The target is a YbaB/EbfC family nucleoid-associated protein from a Saprospiraceae bacterium, and the binder is a 126-residue nanobody. All structures and binding outcomes here come from computation, not measurement.

Target sequence: MFGNFEEQQKEMEKKLKAITVHKASSENEINITMNASLEVENISIDLSKLDLTSSDQLEDLILVTMNEAIQQAQLAQAAESQKMLANMMPGGLGDLGKLFGQ

Starting nanobody: QVQLVESGGGLVQAGGSLRLSCAASGRTSGIYDRGWFRQAPGKEREIVGAISRSGRSTYYADSVRGRVTISRDYAQNTVYLQMNSLKPEDTAVYYCAAVEPRESYTKGDPSAYDYWGQGTQVTVSS

Structure prediction before any mutation:
């Protein structure tokens, strides 16, 4: 029943890669997309919104936006992983409910 | 607005190859991922694959695994679907689709896509 762990991991990987999350900086100076497998899929930079005389502004925007994108991707990964675990454990929380709640 | 126009469909023998094109025009700076979907008679529309705005990240459905490649020509704002080793089961209308930025979406969910082309017929004879 649970002996096919390697195939379940491959299926989870495919489902996670199908989920895309997107984060933008507050004025859309940069836009980052990731998937729920924590891979970055796209970075877009609008140079017209940046002070190009130094890198400080851009570096700050990347730092904040990337960390936010990572958080969103981790939430998506956790949610999908929870769904997969629930599907693999027949009876799950429902069985606990029968034990305690009647 | 964004317009997507597919081309390159047609009749091909089993085992053959076709290359589909999806040209985008209009406010293309506002679209991110591009996807290829197909719909056979009597079936639901299904994803074939998707490509990120940068062209560096691709996603493929299991049903076409190893037989298709999606690529992008940035200068002409065109995405291609190269299909090889075609089977009669690949007979369908093929659609190009595009996503505007949003917080999250599932690549295989047609409701996530904001723009669609008119479709191009691919027929694979045995």
């Amino acid at each position: 029943m649970f002996g096919n762990f390697e195939e379940q991991q491959k299926e989870m990987e495919k489902k996670l890669k199908a989920i895309t999350v997107h984060k933008a900086s507050s004025e859309n100076e940069i836009n980052i997309t990731m998937n729920a497998s924590l891979e970055v899929e796209n970075i877009s930079i609008d140079l017209s919104k940046l002070d190009l005389t130094s890198s400080d502004q851009l570096e700050d925007l990347i730092l904040v936006t990337m960390n936010e994108a990572i958080q969103q991707a981790q939430l998506a990964q956790a949610a999908e992983s929870q769904k997969m675990l629930a599907n693999m454990m027949p009876g799950g929380l429902g069985d606990l409910g029968k034990l305690f709640g009647q | 607005q964004v317009q997507l126009v597919e081309s390159g469909g047609g009749l091909v023998q089993a085992g053959g190859s076709l290359r589909l094109s999806c040209a985008a025009s209009g406010r293309t700076s506002g679209i991110y991922d591009r996807g290829w979907f197909r719909q056979a008679p009597g079936k639901e529309r299904e994803i074939v694959g998707a490509i990120s705005r940068s062209g560096r990240s691709t996603y493929y459905a299991d049903s076409v695994r190893g037989r298709v490649t999606i690529s992008r020509d940035y200068a002409q704002n065109t995405v291609y679907l190269q299909m090889n080793s075609l089977k009669p089961e690949d007979t369908a209308v093929y659609y190009c689709a595009a996503v505007e930025p949003r917080e999250s979406y599932t690549k295989g969910d047609p409701s996530a896509y904001d723009y669609w082309g008119q479709g191009t017929q691919v027929t694979v004879s045995s």

Numbering runs sequentially along each chain, with no antibody scheme. The site includes a helical stretch of the target from E11 to A18, a strand from I19 to K23, and a nearby loop and strand from E39 to S44. The nanobody's CDR3 lies along the first strand, while CDR2 faces the area around target E41. Each round edits the template, meaning the best design so far, and is compared with it.

What does E103Q do in CDR3?

Result: The design ranks worse. Binder E103 pairs its backbone with that of target H22, and with glutamine there is no reliable pose. Glutamine keeps the backbone and nearly the same shape, so the missing negative charge may be the cause.

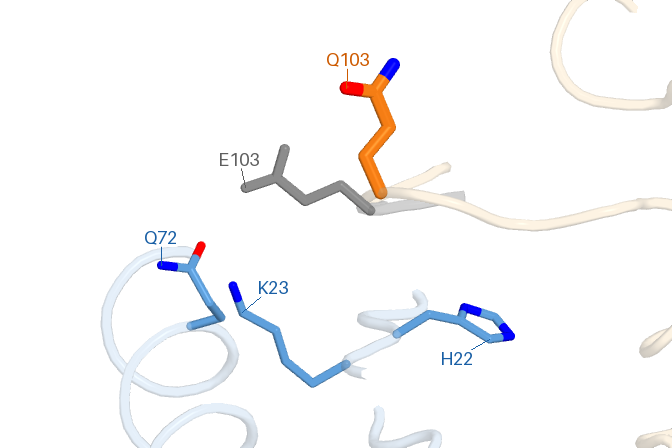
E103Q near target H22, K23 and Q72, with the old side chain gray, the new one orange and target residues blue. Throughout, dashed lines are the polar contacts of just the one model drawn; the discussion ignores those that don't recur across predictions.

How does R53Y + Y59M + P101S fare?

Result: The predicted effect is strongly negative. In the template, R53 hydrogen-bonds to target S44, Y59 rests on target K17 and A18, and P101 sits against target H22. The variant cannot be placed with confidence, and no single edit can be blamed.

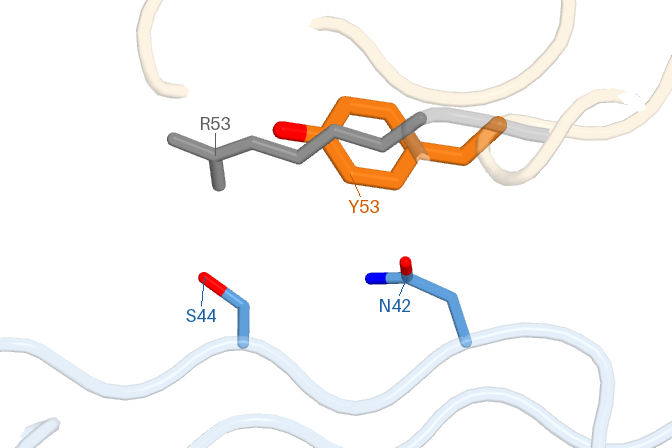
R53Y beside target N42 and S44.

What about R53T + K107S?

Result: This pair ranks far worse, with no dependable pose. Binder K107 hydrogen-bonds to target K17, A18 and T20 and forms a salt bridge with target E41. Serine lacks the reach and charge for that bridge, though shortening R53, the partner of target S44, could also contribute.

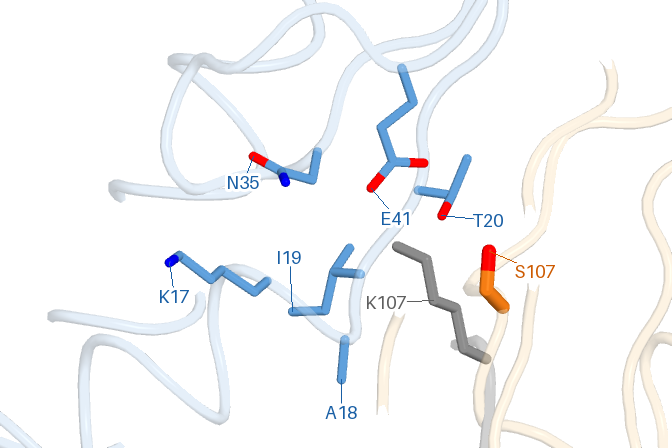
K107S, laid onto the template's pose, near target K17, A18, T20 and E41.

Where does Y59S + E103L lead?

Result: The modelled interface deteriorates sharply, and the binder's position becomes uncertain. Serine removes the ring that covers target K17 and A18, while leucine removes the charge near target H22. Either loss could matter.

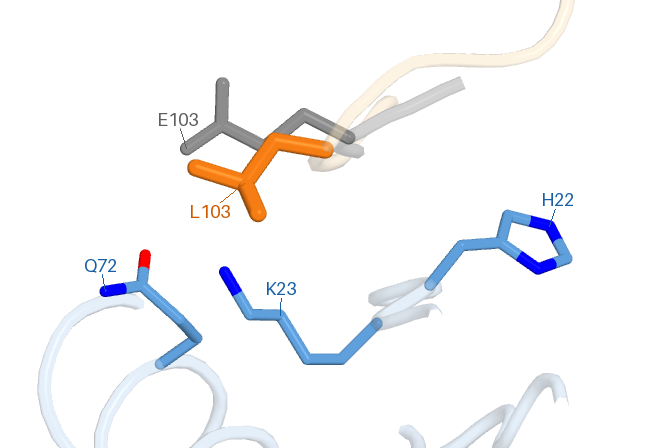
E103L near target H22, K23 and Q72.

What happens with K107W alone?

Result: It is expected to hurt badly, and no clear pose emerges. Tryptophan is bulky and neutral, so it cannot reproduce lysine's salt bridge to target E41. Together with the serine variant, this suggests the spot suits a long, slender, positive side chain.

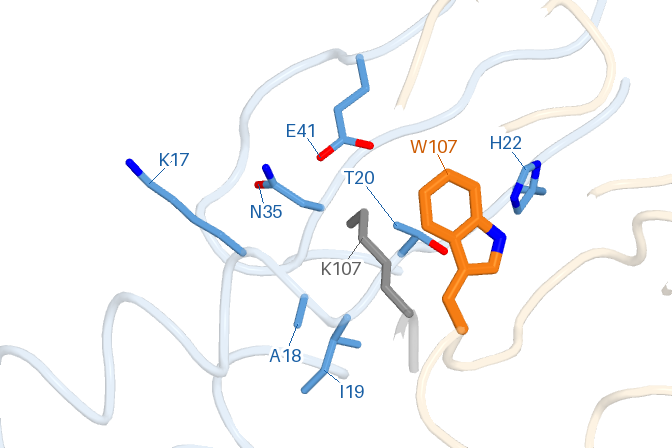
K107W among target K17, A18, T20 and E41.

How does S52H + P101F compare?

Result: It ranks worse. Binder S52 hydrogen-bonds to the backbone of target E41, and P101 lies against target H22. Both replacements are larger and may crowd these spots, but without a trustworthy pose that remains a guess.

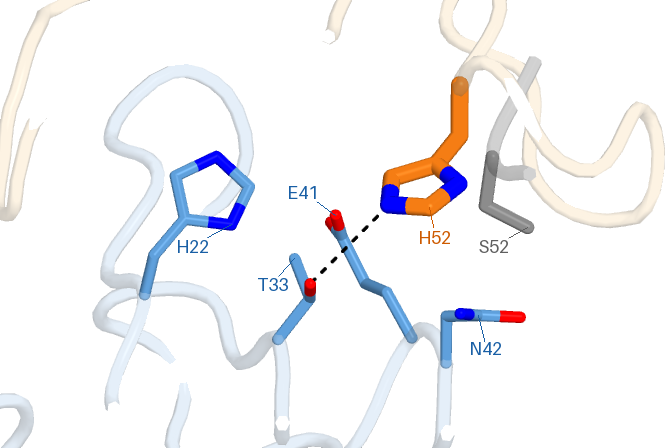
S52H near target H22, T33, E41 and N42.

What comes of S104R?

Result: The ranking is about the same, so the template stays. Serine touches target V21, whereas arginine forms a salt bridge with target E29 in a different pose. An attractive new contact need not improve the interface as a whole.

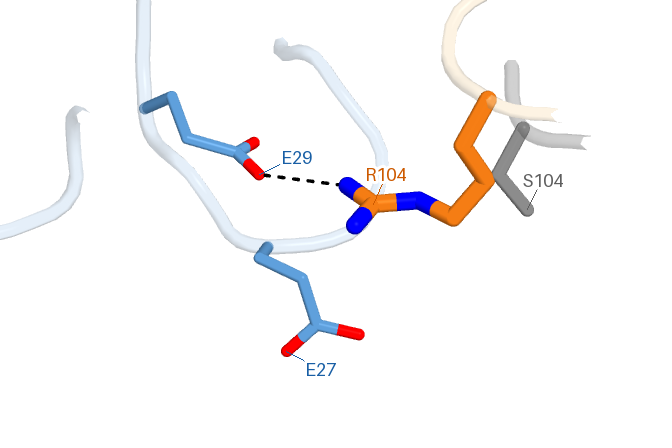
S104R near target E27 and E29, with the old binder laid onto the new pose.

What does S57F do in CDR2?

Result: The modelled interface improves, and S57F enters the template. Serine touches only target E41, while phenylalanine spreads across target E39, V40 and E41. The ring probably buries more surface, including the nonpolar stems of the glutamates, enough to outweigh the loss of binder S52's hydrogen bond to the E41 backbone.

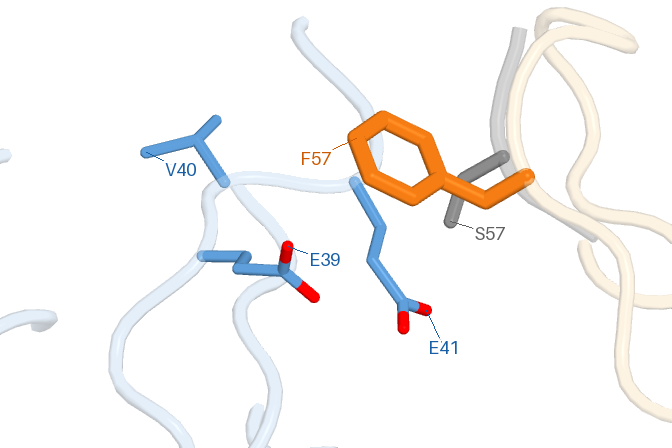
S57F with target E39, V40 and E41.

How does T106D fare on this template?

Result: It ranks far worse. Binder T106 only grazes target A18 and I19, yet aspartate leaves no convincing pose. A charge beside these nonpolar residues could be costly, but such light contacts do not explain so large a drop.

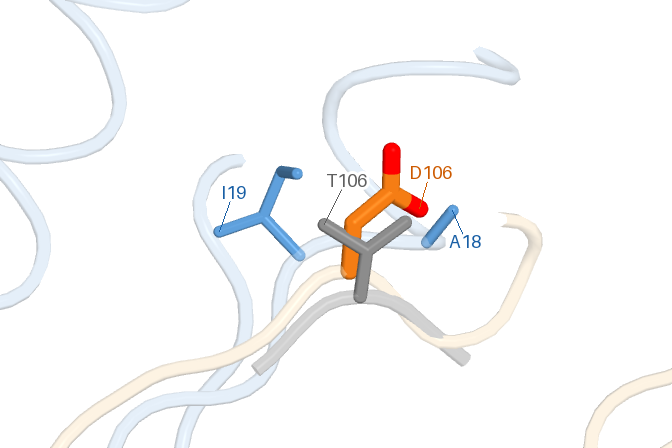
T106D beside target A18 and I19.

What about Y32S + R102P?

Result: The predicted effect is positive, and both edits are carried forward. Binder Y32, by now resting on target T33, becomes a serine that hardly reaches it. Position 102 just brushes target H22 before and after, while binder E103 gains a backbone hydrogen bond to target Q72. Proline may stiffen CDR3, or serine may relieve crowding, but their effects cannot be separated.

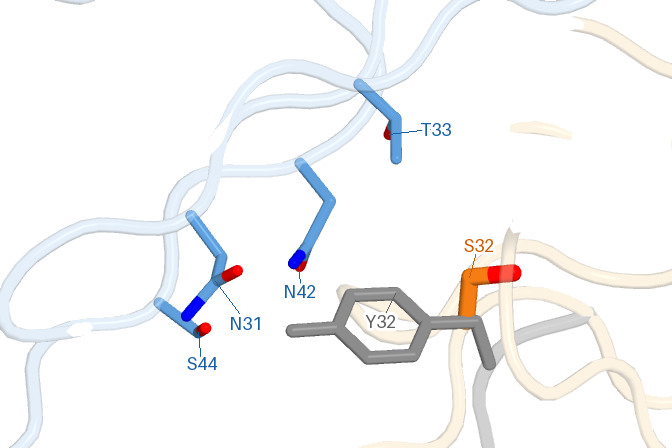
Y32S near target N31, T33, N42 and S44.

Where does S104D + Y105F lead?

Result: The pair is expected to hurt considerably, and the pose is unresolved. Binder S104 lightly touches target I19, T20, V21 and Q72, while Y105 lies on target T20 and pairs backbones with it. Phenylalanine could keep that pairing, so a charge beside V21 is a plausible culprit, though the lost tyrosine hydroxyl may matter too.

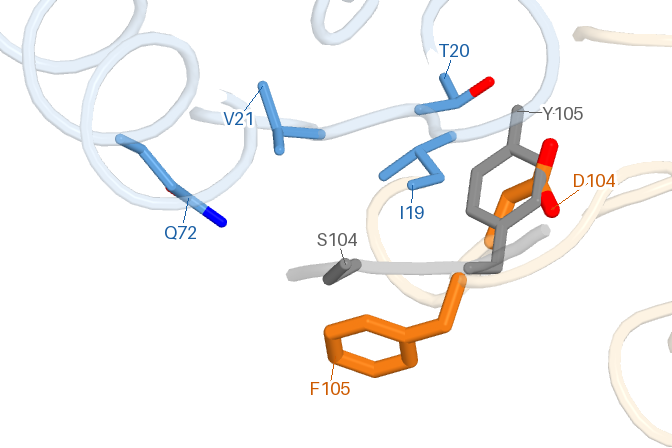
S104D + Y105F, laid onto the template's pose, with target I19, T20, V21 and Q72.

What happens with T106S?

Result: The predicted effect is neutral, and the edit is not kept. Without threonine's methyl group, packing on target A18 fades to a light touch on A18 and I19. Binder R53 gains a hydrogen bond to target S44 as binder E103 loses its bond to target Q72, perhaps an even trade.

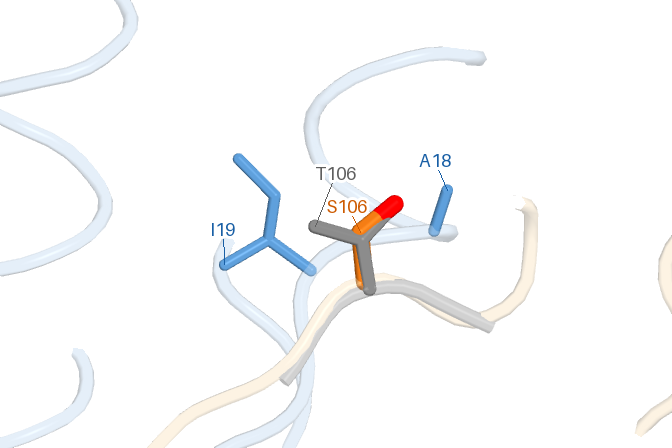
T106S beside target A18 and I19.

How does T106D fare on the current template?

Result: This time it ranks better and is kept. In place of threonine's contact with target A18, aspartate forms a salt bridge with target K15 and rests against I19. Binder R53 also gains its hydrogen bond to target S44. Only Y32S + R102P separates this round from the earlier T106D round, so that pair may position the loop where the charge can find a partner.

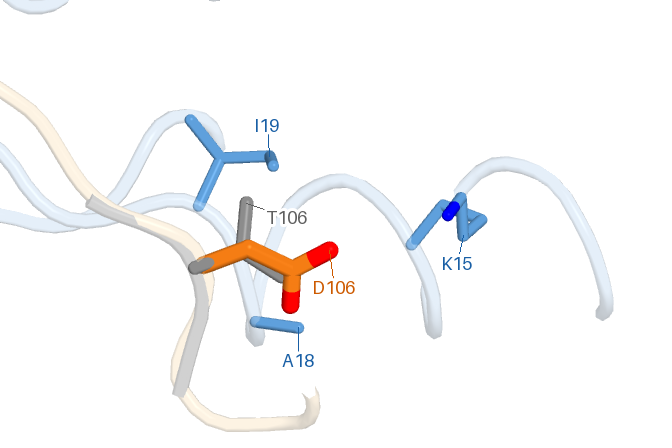
T106D with target K15, A18 and I19.

What does R53M + S54N do?

Result: The modelled interface deteriorates. Methionine still lies against target N42 but cannot make arginine's hydrogen bond to target S44. Asparagine keeps the bond to the target E41 backbone, but the backbone bond from position 54 to N42 disappears. Thinning this polar network probably explains the decline.

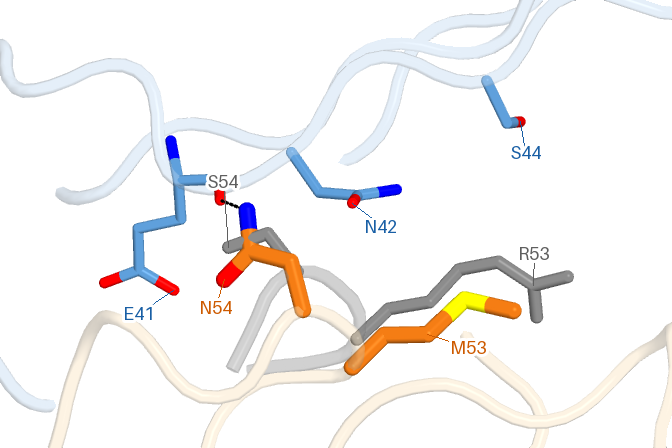
R53M + S54N with target E41, N42 and S44.

How does D33P + E103Q compare?

Result: It ranks far worse. Proline removes binder D33's like-charge encounter with target E41, but makes no lasting contact and may distort CDR1. Glutamine loses the salt bridge that E103 now makes with target K23, along with the backbone pairing to H22. The loop shifts, with binder P102 replacing P101 against H22 and S104 bonding to its backbone. Since E103Q also ranks worse alone, it likely shares the blame.

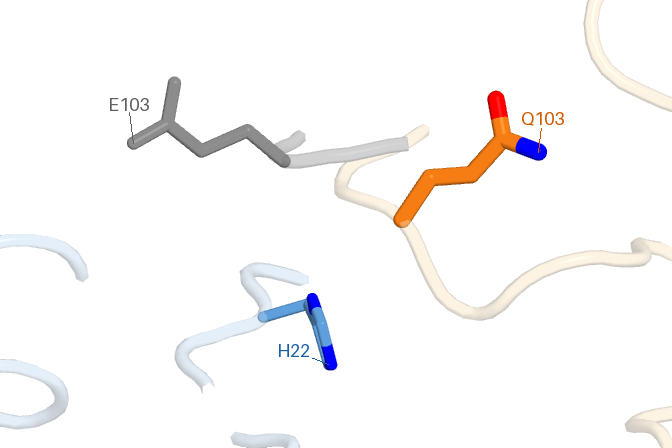
E103Q near target H22, with the old binder laid onto the new pose.

What comes of G30S + E100L + S104V?

Result: The combination is expected to help, and all three edits join the template. Positions 30 and 100 make no persistent target contact before or after. Valine turns serine's light touch into packing on target V21 and Q72, although binder K107 loses its hydrogen bond to the target K17 backbone. Valine suits strands and nonpolar neighbours, making it the likeliest contributor, but it is not tested alone.

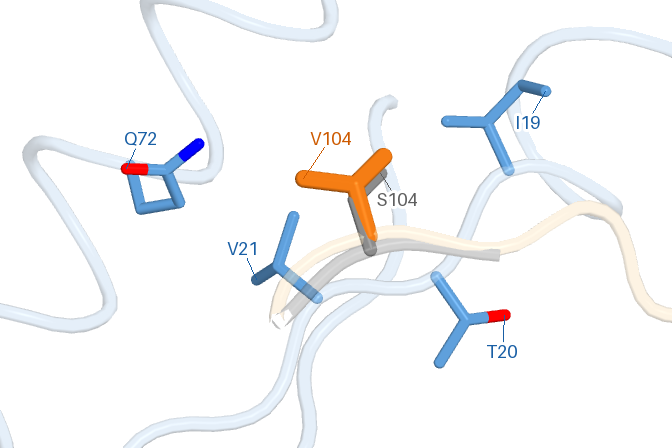
S104V with target I19, T20, V21 and Q72.

What about D33E?

Result: The predicted effect is heavily negative. The longer side chain keeps a negative charge near target E41 and may push it closer. CDR2 appears to be dislodged: binder R53 loses its bond to target S44, and binder S54 loses its bond to the E41 backbone and its packing on N42.

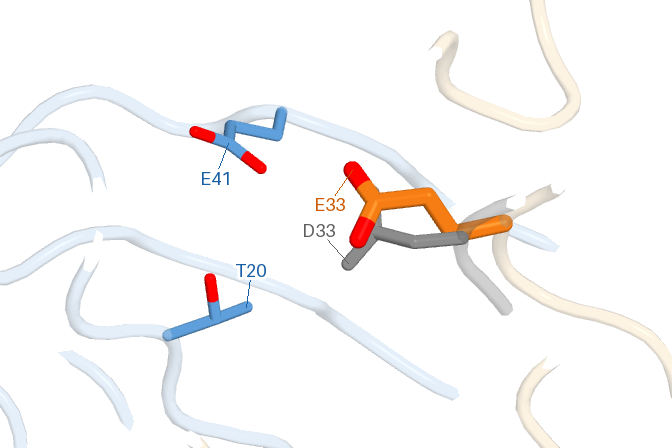
D33E near target T20 and E41.

How does S54A + Y59W + Y105K fare?

Result: It ranks far worse and yields no reliable pose. Alanine lacks the hydroxyl that binds the target E41 backbone, tryptophan enlarges the ring resting on target K14 and A18, and lysine replaces the ring on target T20. Any of them could be responsible.

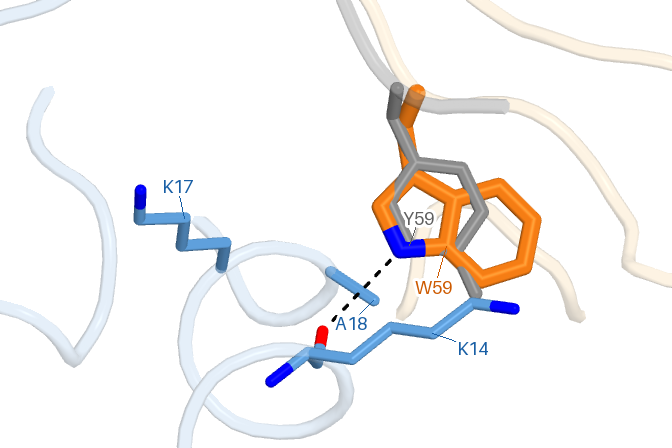
Y59W near target K14, K17 and A18.

The best design overall is G30S + Y32S + S57F + E100L + R102P + S104V + T106D. It ranks far better than the starting nanobody, and its interface is predicted with confidence.

Final nanobody: QVQLVESGGGLVQAGGSLRLSCAASGRTSSISDRGWFRQAPGKEREIVGAISRSGRFTYYADSVRGRVTISRDYAQNTVYLQMNSLKPEDTAVYYCAAVLPPEVYDKGDPSAYDYWGQGTQVTVSS

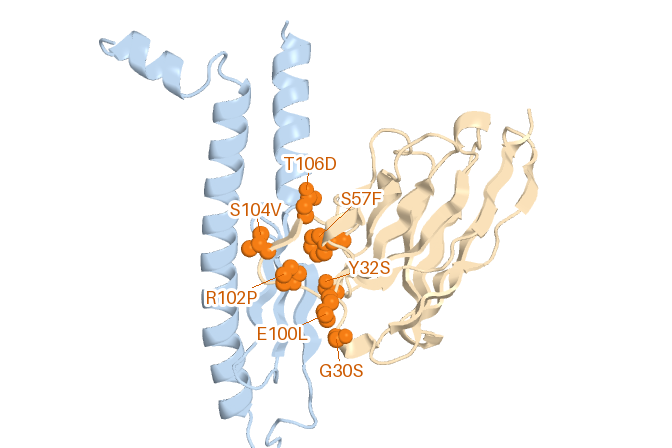
The final complex, with the target pale blue, the binder pale orange and side chains that differ from the start as orange spheres.

For this target, the predictions favor a CDR3 that pairs its backbone with target A18, T20 and H22 and carries charges matched to the surroundings. That means binder K107 for target E41, binder E103 for target K23 and, once Y32S + R102P is present, binder D106 for target K15. The best model also has compact nonpolar residues along the strand, with binder P101 on target H22 and binder V104 on target V21 and Q72, plus the ring of binder Y105 on target T20.

In CDR2, the predictions favor an aromatic residue at 57 covering target E39 to E41, and hydrogen-bonding R53 and S54 facing target E41, N42 and S44. Binder Y59, on target K14 and A18, also looks worth keeping, although it is only ever changed alongside other positions.

The predictions argue against replacing binder K107 with a bulky neutral residue, neutralizing binder E103, or lengthening the acid at binder position 33 beside target E41. They also favor judging each charge in its current setting, since the same aspartate at 106 is expected to hurt one template and help another.